# Fitting a nanobody to a carbohydrate-binding module

A protein surface that mixes polar and oily groups poses a chemical problem: a binder must cover the oily ones while replacing the hydrogen bonds that the polar ones make with water. Here the surface belongs to a family 25 carbohydrate-binding module protein from Thermoanaerobacterales, and the binder is a nanobody. Nothing is measured in a laboratory; both the structures and the effects of edits are computed.

Target sequence: MYNLHPGFTISPVPSKVGEKCKIRYHGLLATSGADQVWLRTGYGTGPWQNIYDYRMNKVGPNEWEQTVEITREGQFNFCFKDSANNWDNNNGLNWSYTIRR

Starting nanobody: QVQLVEYGGGSVQAGGYLRLSCVASGSTFSNYSMGWYRQAPGKERELVASIFIDGRTYYADSVKGRFTISRDNAKNTVYLQMNSLKPEDTAVYYCAAQDSGPPNGYYWGQGTQVTVSS

Co-folded model of the target and the binder:
Amino acid sequence: MYNLHPGFTISPVPSKVGEKCKIRYHGLLATSGADQVWLRTGYGTGPWQNIYDYRMNKVGPNEWEQTVEITREGQFNFCFKDSANNWDNNNGLNWSYTIRR
Amino acid sequence: QVQLVEYGGGSVQAGGYLRLSCVASGSTFSNYSMGWYRQAPGKERELVASIFIDGRTYYADSVKGRFTISRDNAKNTVYLQMNSLKPEDTAVYYCAAQDSGPPNGYYWGQGTQVTVSS
């Protein structure tokens, strides 16, 4: 919300269970010199369910990439962390997409 | 929970300087990434500078070389030294804290006004 330029792209935009979405990250953690970035995903509008941390692959100097499969309908959520426990989570709001069956 | 209070805002002429401070209470300060954001009228809030748990820093291009973020974990305080101020730096400046725990731990202060006149 308070980030004018989110530091990632996602393709395709998640909308249905079963989709595989590629996330490329070049945001705050990458530009500040993180040596490893993880993508955290979860589901739901309350406490996140099915939380998983994907180790991202470095594909350029400030570019990290991972593909995730969408496994539940409802709200798909994600954010990023580095090995020092810093988070890039959209100022606590995270990023979300609505998923249909 | 952490509570954040900003100090040090005010009015200065272009070319001047200010030092902002943000005092945190209610939790272990050293476990938080800290940041300064600013919001000018009619604009979205933007990140100005961050200082991470491990001491790494980030600066927006518009302030790089002029602003310095620092922290004093013993005093639960983060600072923003703002030098060579320009009218474009006029905004409300907000302190923010990011909990090391995901994904809901982001806290804001109430903000302090900085006004830079030509």

Numbering is sequential along each chain, not an antibody scheme. All edits are in the nanobody, whose three variable loops are CDR1, CDR2 and CDR3. Each mutant is built from and compared with the parent, the best design so far.

## The flanks of CDR2

Y58R is predicted to be damaging. Neither the starting design nor this mutant settles into a reliable pose, so contacts cannot explain the difference.

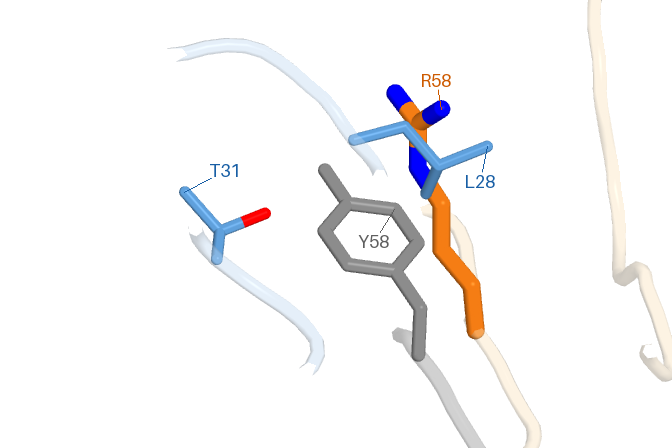
Y58R near target Leu28 and Thr31, with the old side chain gray, the new one orange and target residues blue. Dashes in these pictures mark polar contacts in a single prediction; the text counts only contacts that most of the models share.

With S50N, predicted binding is stronger, and the mutant becomes the parent. The complex now has a defined pose, yet Asn50 makes no consistent contact with the target. Its influence may be indirect, perhaps through the shape of nearby loops.

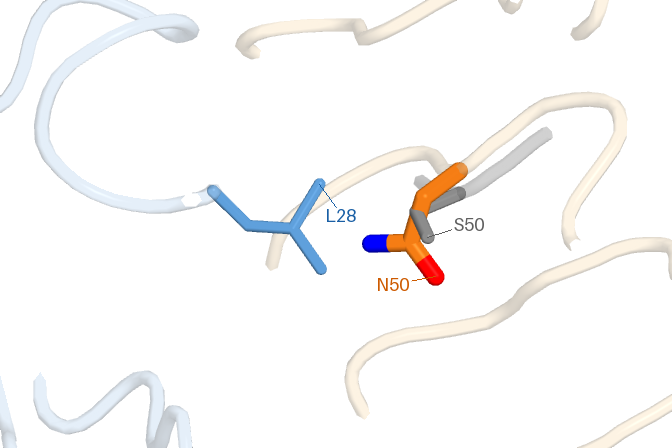
S50N beside target Leu28.

## CDR3 and its neighboring loops

N104V makes predicted affinity much lower. The parent's Asn104, in CDR3, hydrogen-bonds to target Asn94. Valine's side chain cannot do so, which may be why the pose becomes uncertain.

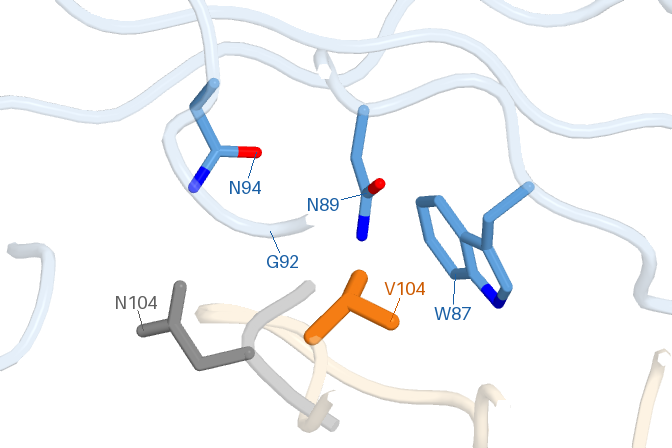
N104V with target Trp87, Asn89, Gly92 and Asn94.

For Y106L the predicted effect is negative. Tyr106 both lies against target Asn91 and hydrogen-bonds to it, whereas leucine keeps only the packing. The nanobody's Gln98 also loses its hold on target Trp87, suggesting a disturbance that spreads along CDR3.

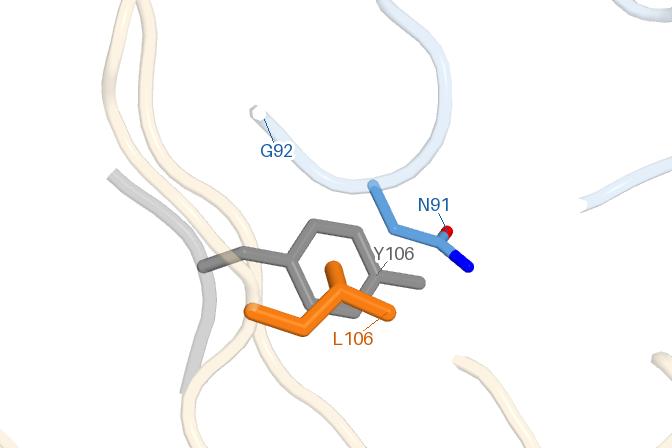
Y106L beside target Asn91 and Gly92.

Together, S33A, F52I, D99L and S100N are predicted to be severely damaging. No dependable pose remains. In the parent, Phe52 of CDR2 rests on target Leu28, Leu29, Ser32 and Asn86, and Ser100 makes a backbone hydrogen bond with target Trp87. Losing the broad aromatic ring is a plausible cause, but no edit is tested alone.

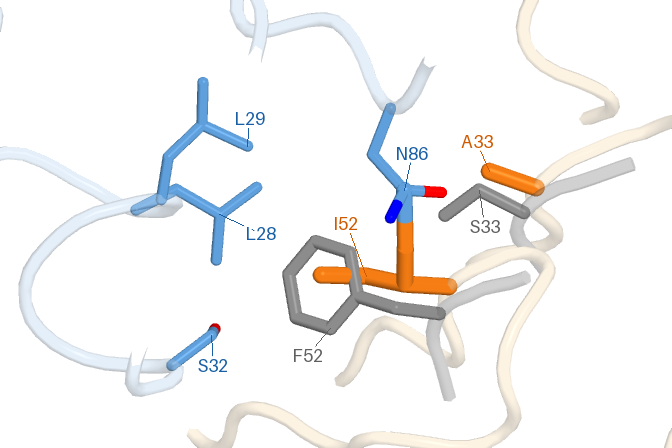
F52I and S33A with target Leu28, Leu29, Ser32 and Asn86.

Predicted binding is greatly reduced by S33A with D99E, and the pose is again unresolved. The parent's Ser33, in CDR1, only grazes target Asn86, as Asp99 does target Trp87. Such faint contacts do not account for the result.

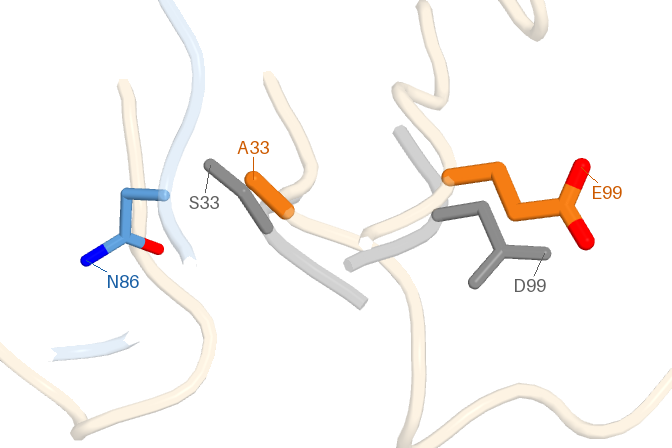
S33A and D99E near target Asn86.

## CDR2 along target residues 82 to 86

I53Y has a strongly negative predicted effect. Ile53 sits against target Asn86 and makes a backbone hydrogen bond with it. The mutant cannot be placed reliably, perhaps because tyrosine is too bulky for so close an approach.

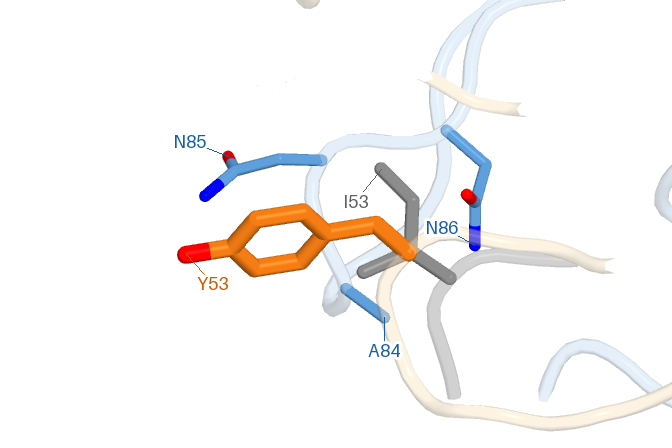
I53Y with target Ala84, Asn85 and Asn86.

The combination of I53T, Q98N, G101D and Y106M leaves predicted binding essentially unchanged, so the parent stays. Thr53 adds hydrogen bonds to target Asn86 and the backbone of Ala84, and Asp101 forms a salt bridge with target Arg40. However, Met106 lacks tyrosine's hydrogen bond, Asn98 no longer packs against target Trp87, and the nanobody's Phe52 and Arg56 lose some packing. Gains and losses may cancel.

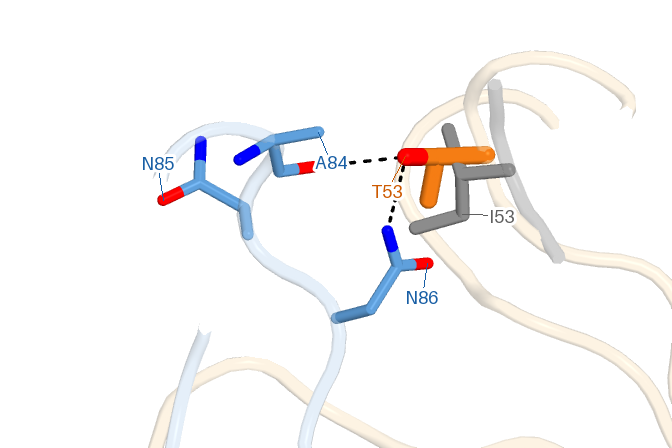
I53T with target Ala84, Asn85 and Asn86.

After R56K, predicted binding is far weaker. Arg56 forms a salt bridge with target Asp82, hydrogen-bonds to the side chain and backbone of target Ser32, and lies along the stretch from there to Ala34. Lysine keeps the charge, but the pose is lost. Arginine's flat guanidinium group, able to bond in several directions, probably matters beyond its charge.

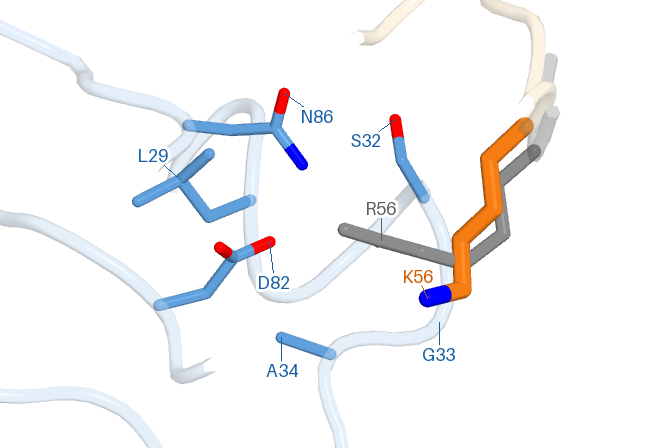
R56K with target Leu29, Ser32, Gly33, Ala34, Asp82 and Asn86.

## The tip of CDR3 and the aromatic contacts

P102Y is predicted to be advantageous and is carried forward. Pro102 has no lasting contact, while the longer tyrosine reaches target Ile51. Either that packing or release from proline's rigid backbone could contribute.

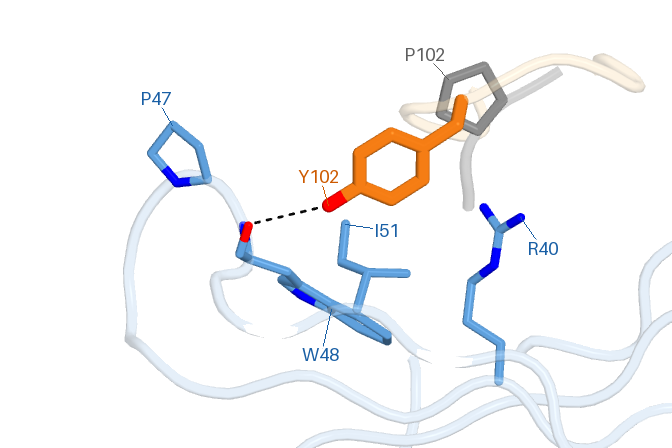
P102Y with target Arg40, Pro47, Trp48 and Ile51.

Predicted affinity is higher with I53L and Y106F, and both enter the parent. Leu53 keeps the backbone hydrogen bond with target Asn86 and extends its packing to Asn85. Phe106 gives up the hydrogen bond to target Asn91 but covers Gly92 as well. Broader packing may outweigh this loss and small ones at the nanobody's Arg56 and Gln98, though the two edits cannot be separated.

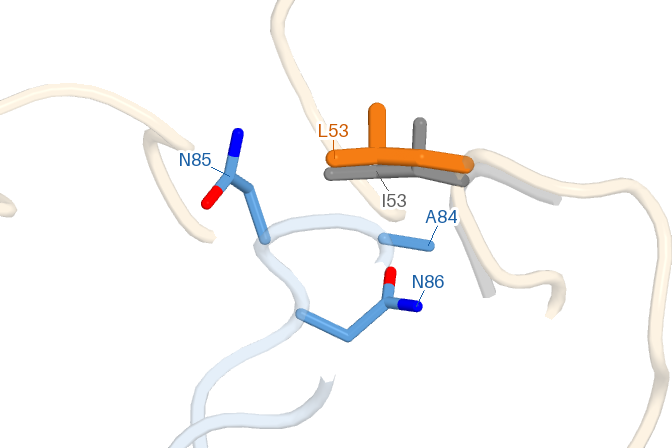
I53L with target Ala84, Asn85 and Asn86.

F106L leaves predicted binding much weaker. Leucine gains a backbone hydrogen bond with target Asn91 but leaves Gly92 uncovered, and the nanobody's framework residues Tyr37 and Trp108 lose contact with that asparagine. Leucine has now fallen short of both tyrosine and phenylalanine, suggesting that a flat ring helps seat this target loop.

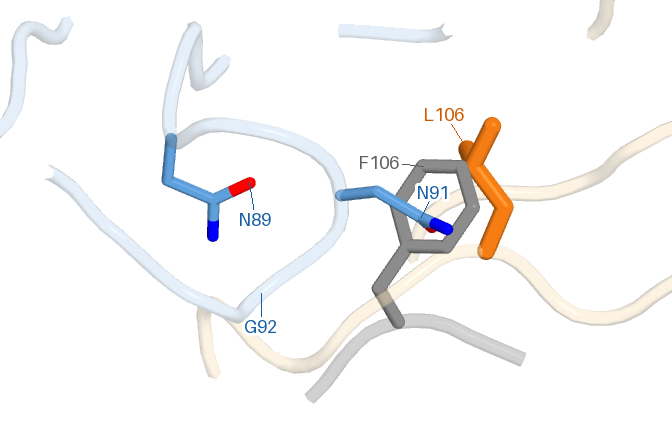
F106L with target Asn89, Asn91 and Gly92.

N104S paired with F106M is predicted to be very damaging. Ser104 still touches target Trp87 but lacks the backbone hydrogen bond that Asn104 makes with target Asn89 in this parent. Met106 reaches target Asn91 but not Gly92. Either loss could be responsible.

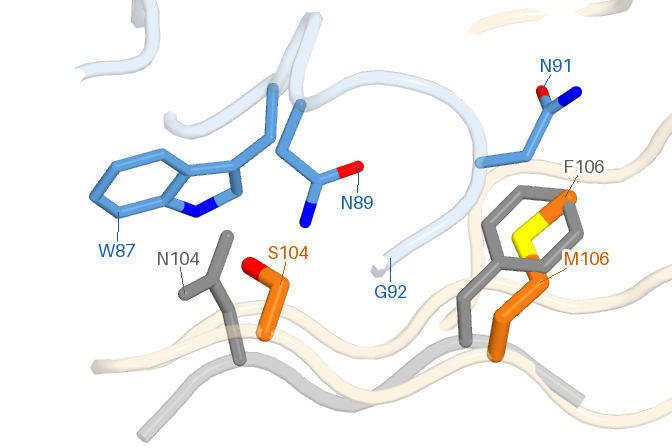
N104S and F106M with target Trp87, Asn89, Asn91 and Gly92.

With F52S, Y58I, G101L and Y102M, predicted affinity is far lower. No credible pose emerges. Three rings disappear at once: Phe52 and Tyr58, which both lean on target Leu28, and Tyr102, which meets target Ile51. Lost hydrophobic packing is a likely explanation, although no single edit can be blamed.

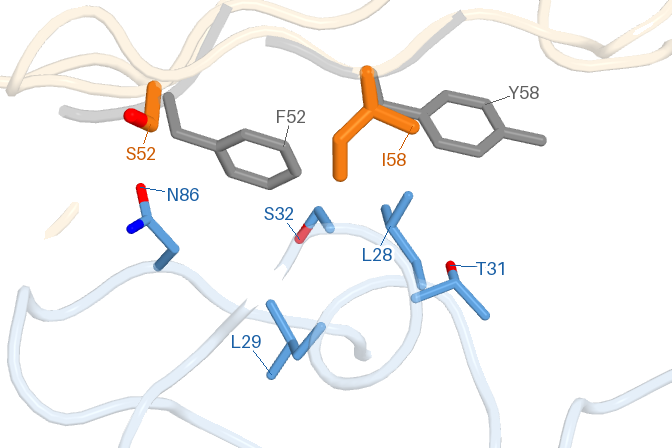
F52S and Y58I, laid onto the parent's pose, with target Leu28, Leu29, Thr31, Ser32 and Asn86.

## The loops around target Asn86 and Trp87

The predicted effect of L53I, D54L, Q98N and Y102R is positive, giving a new parent. Position 53 returns to isoleucine, and Leu54 replaces a charged group with an oily one against target Ala84. The shorter Asn98 keeps glutamine's hydrogen bond to target Asn89 and adds one to the backbone of Trp87, while the nanobody's Asp99 gains a backbone hydrogen bond with that tryptophan. Arg102 only brushes it, so tyrosine's contact with target Ile51 appears dispensable here. The credit belongs to the group.

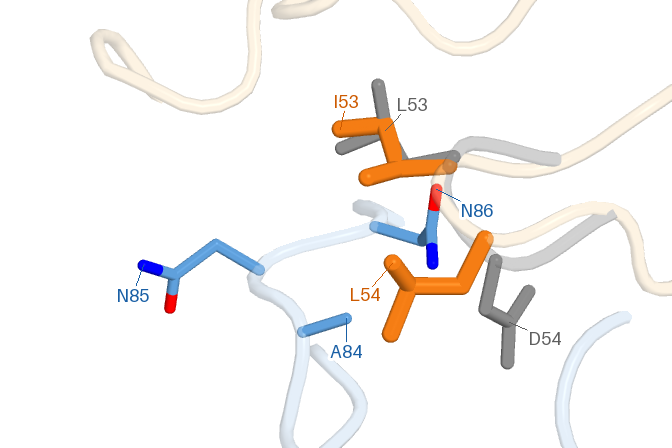
L53I and D54L with target Ala84, Asn85 and Asn86.

S33Y greatly reduces predicted binding. Tyrosine makes more contacts than serine, pressing on target Asn86 and Trp87 and hydrogen-bonding to the latter's backbone. But the nanobody's Asp99 loses its own bond to that tryptophan, so the large ring may be crowding CDR3.

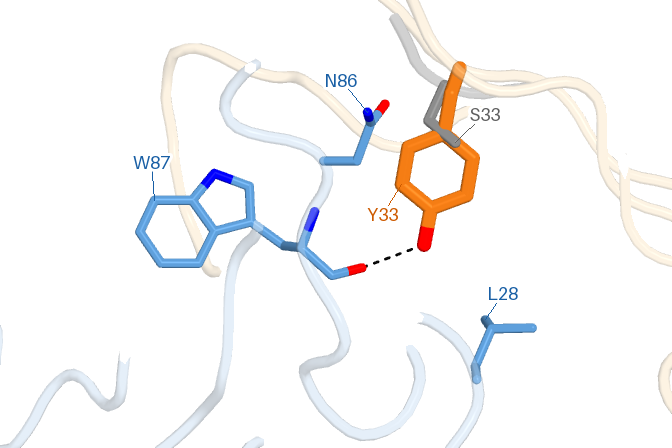
S33Y with target Leu28, Asn86 and Trp87.

Predicted binding is improved by P103T with N104S, and both edits are kept. Thr103 retains proline's contacts with target Trp87 and Asn89, adds packing on Arg40 and Cys79, and makes a backbone hydrogen bond with Asn94. Unlike proline, threonine has a backbone NH to donate. Ser104 hydrogen-bonds to target Asn94 and the backbone of Gly92, which Asn104 hardly reaches in this parent. Serine also appeared in the damaging pair with F106M, so its value may depend on its neighbors.

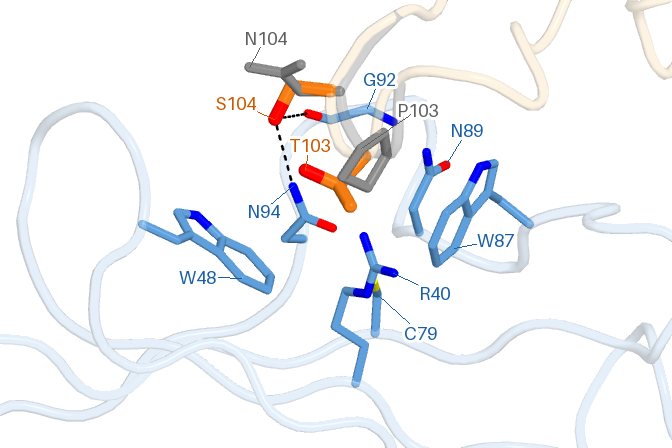
P103T and N104S with target Arg40, Trp48, Cys79, Trp87, Asn89, Gly92 and Asn94.

I53T with F106M gives much lower predicted affinity. Thr53 again adds hydrogen bonds, and Met106 touches the same target residues as phenylalanine. Yet the nanobody's Arg56 loses packing on target Ser32 and Ala34, along with a hydrogen bond to the serine, which may explain the cost. Both residues were tolerated in an earlier combination, so context seems to matter.

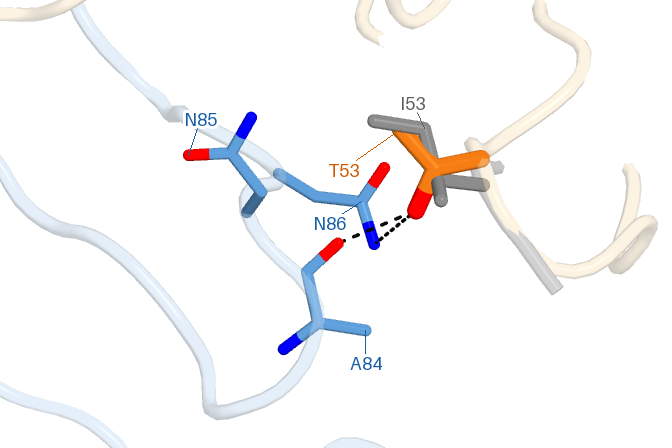
I53T with target Ala84, Asn85 and Asn86.

## What the target asks of a binder

The best design is the mutant that introduced P103T and N104S. It also carries S50N, D54L, Q98N, P102R and Y106F relative to the start, has a confidently modelled interface, and is predicted to bind far more strongly.

Final nanobody: QVQLVEYGGGSVQAGGYLRLSCVASGSTFSNYSMGWYRQAPGKERELVANIFILGRTYYADSVKGRFTISRDNAKNTVYLQMNSLKPEDTAVYYCAANDSGRTSGFYWGQGTQVTVSS

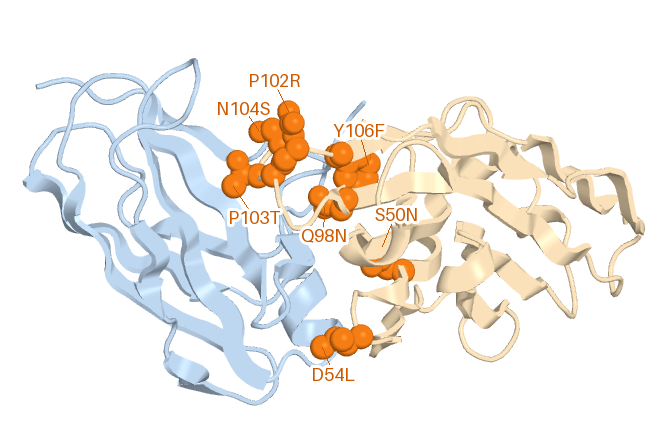
The final complex, with the target pale blue, the nanobody pale orange and side chains that differ from the start as orange spheres.

In CDR2, the predictions favor arginine at 56 to link target Ser32 and Asp82, and a branched aliphatic residue at 53 against target Asn86. The favored design also has rings at 52 and 58 over target Leu28, leucine at 54 against target Ala84, and asparagine at 50, whose benefit remains unexplained.

In CDR3, they favor compact polar residues: Asn98, Asp99, Ser100, Thr103 and Ser104 hydrogen-bond along target Trp87 to Asn94, often through backbone atoms. Position 106 is best served by an aromatic ring over target Asn91 and Gly92, alongside framework Tyr37 and Trp108.

The predictions argue against tyrosine at 33 or 53, lysine at 56, valine at 104 and leucine at 106. They also caution against adding hydrogen bonds at the expense of those that neighboring residues already make.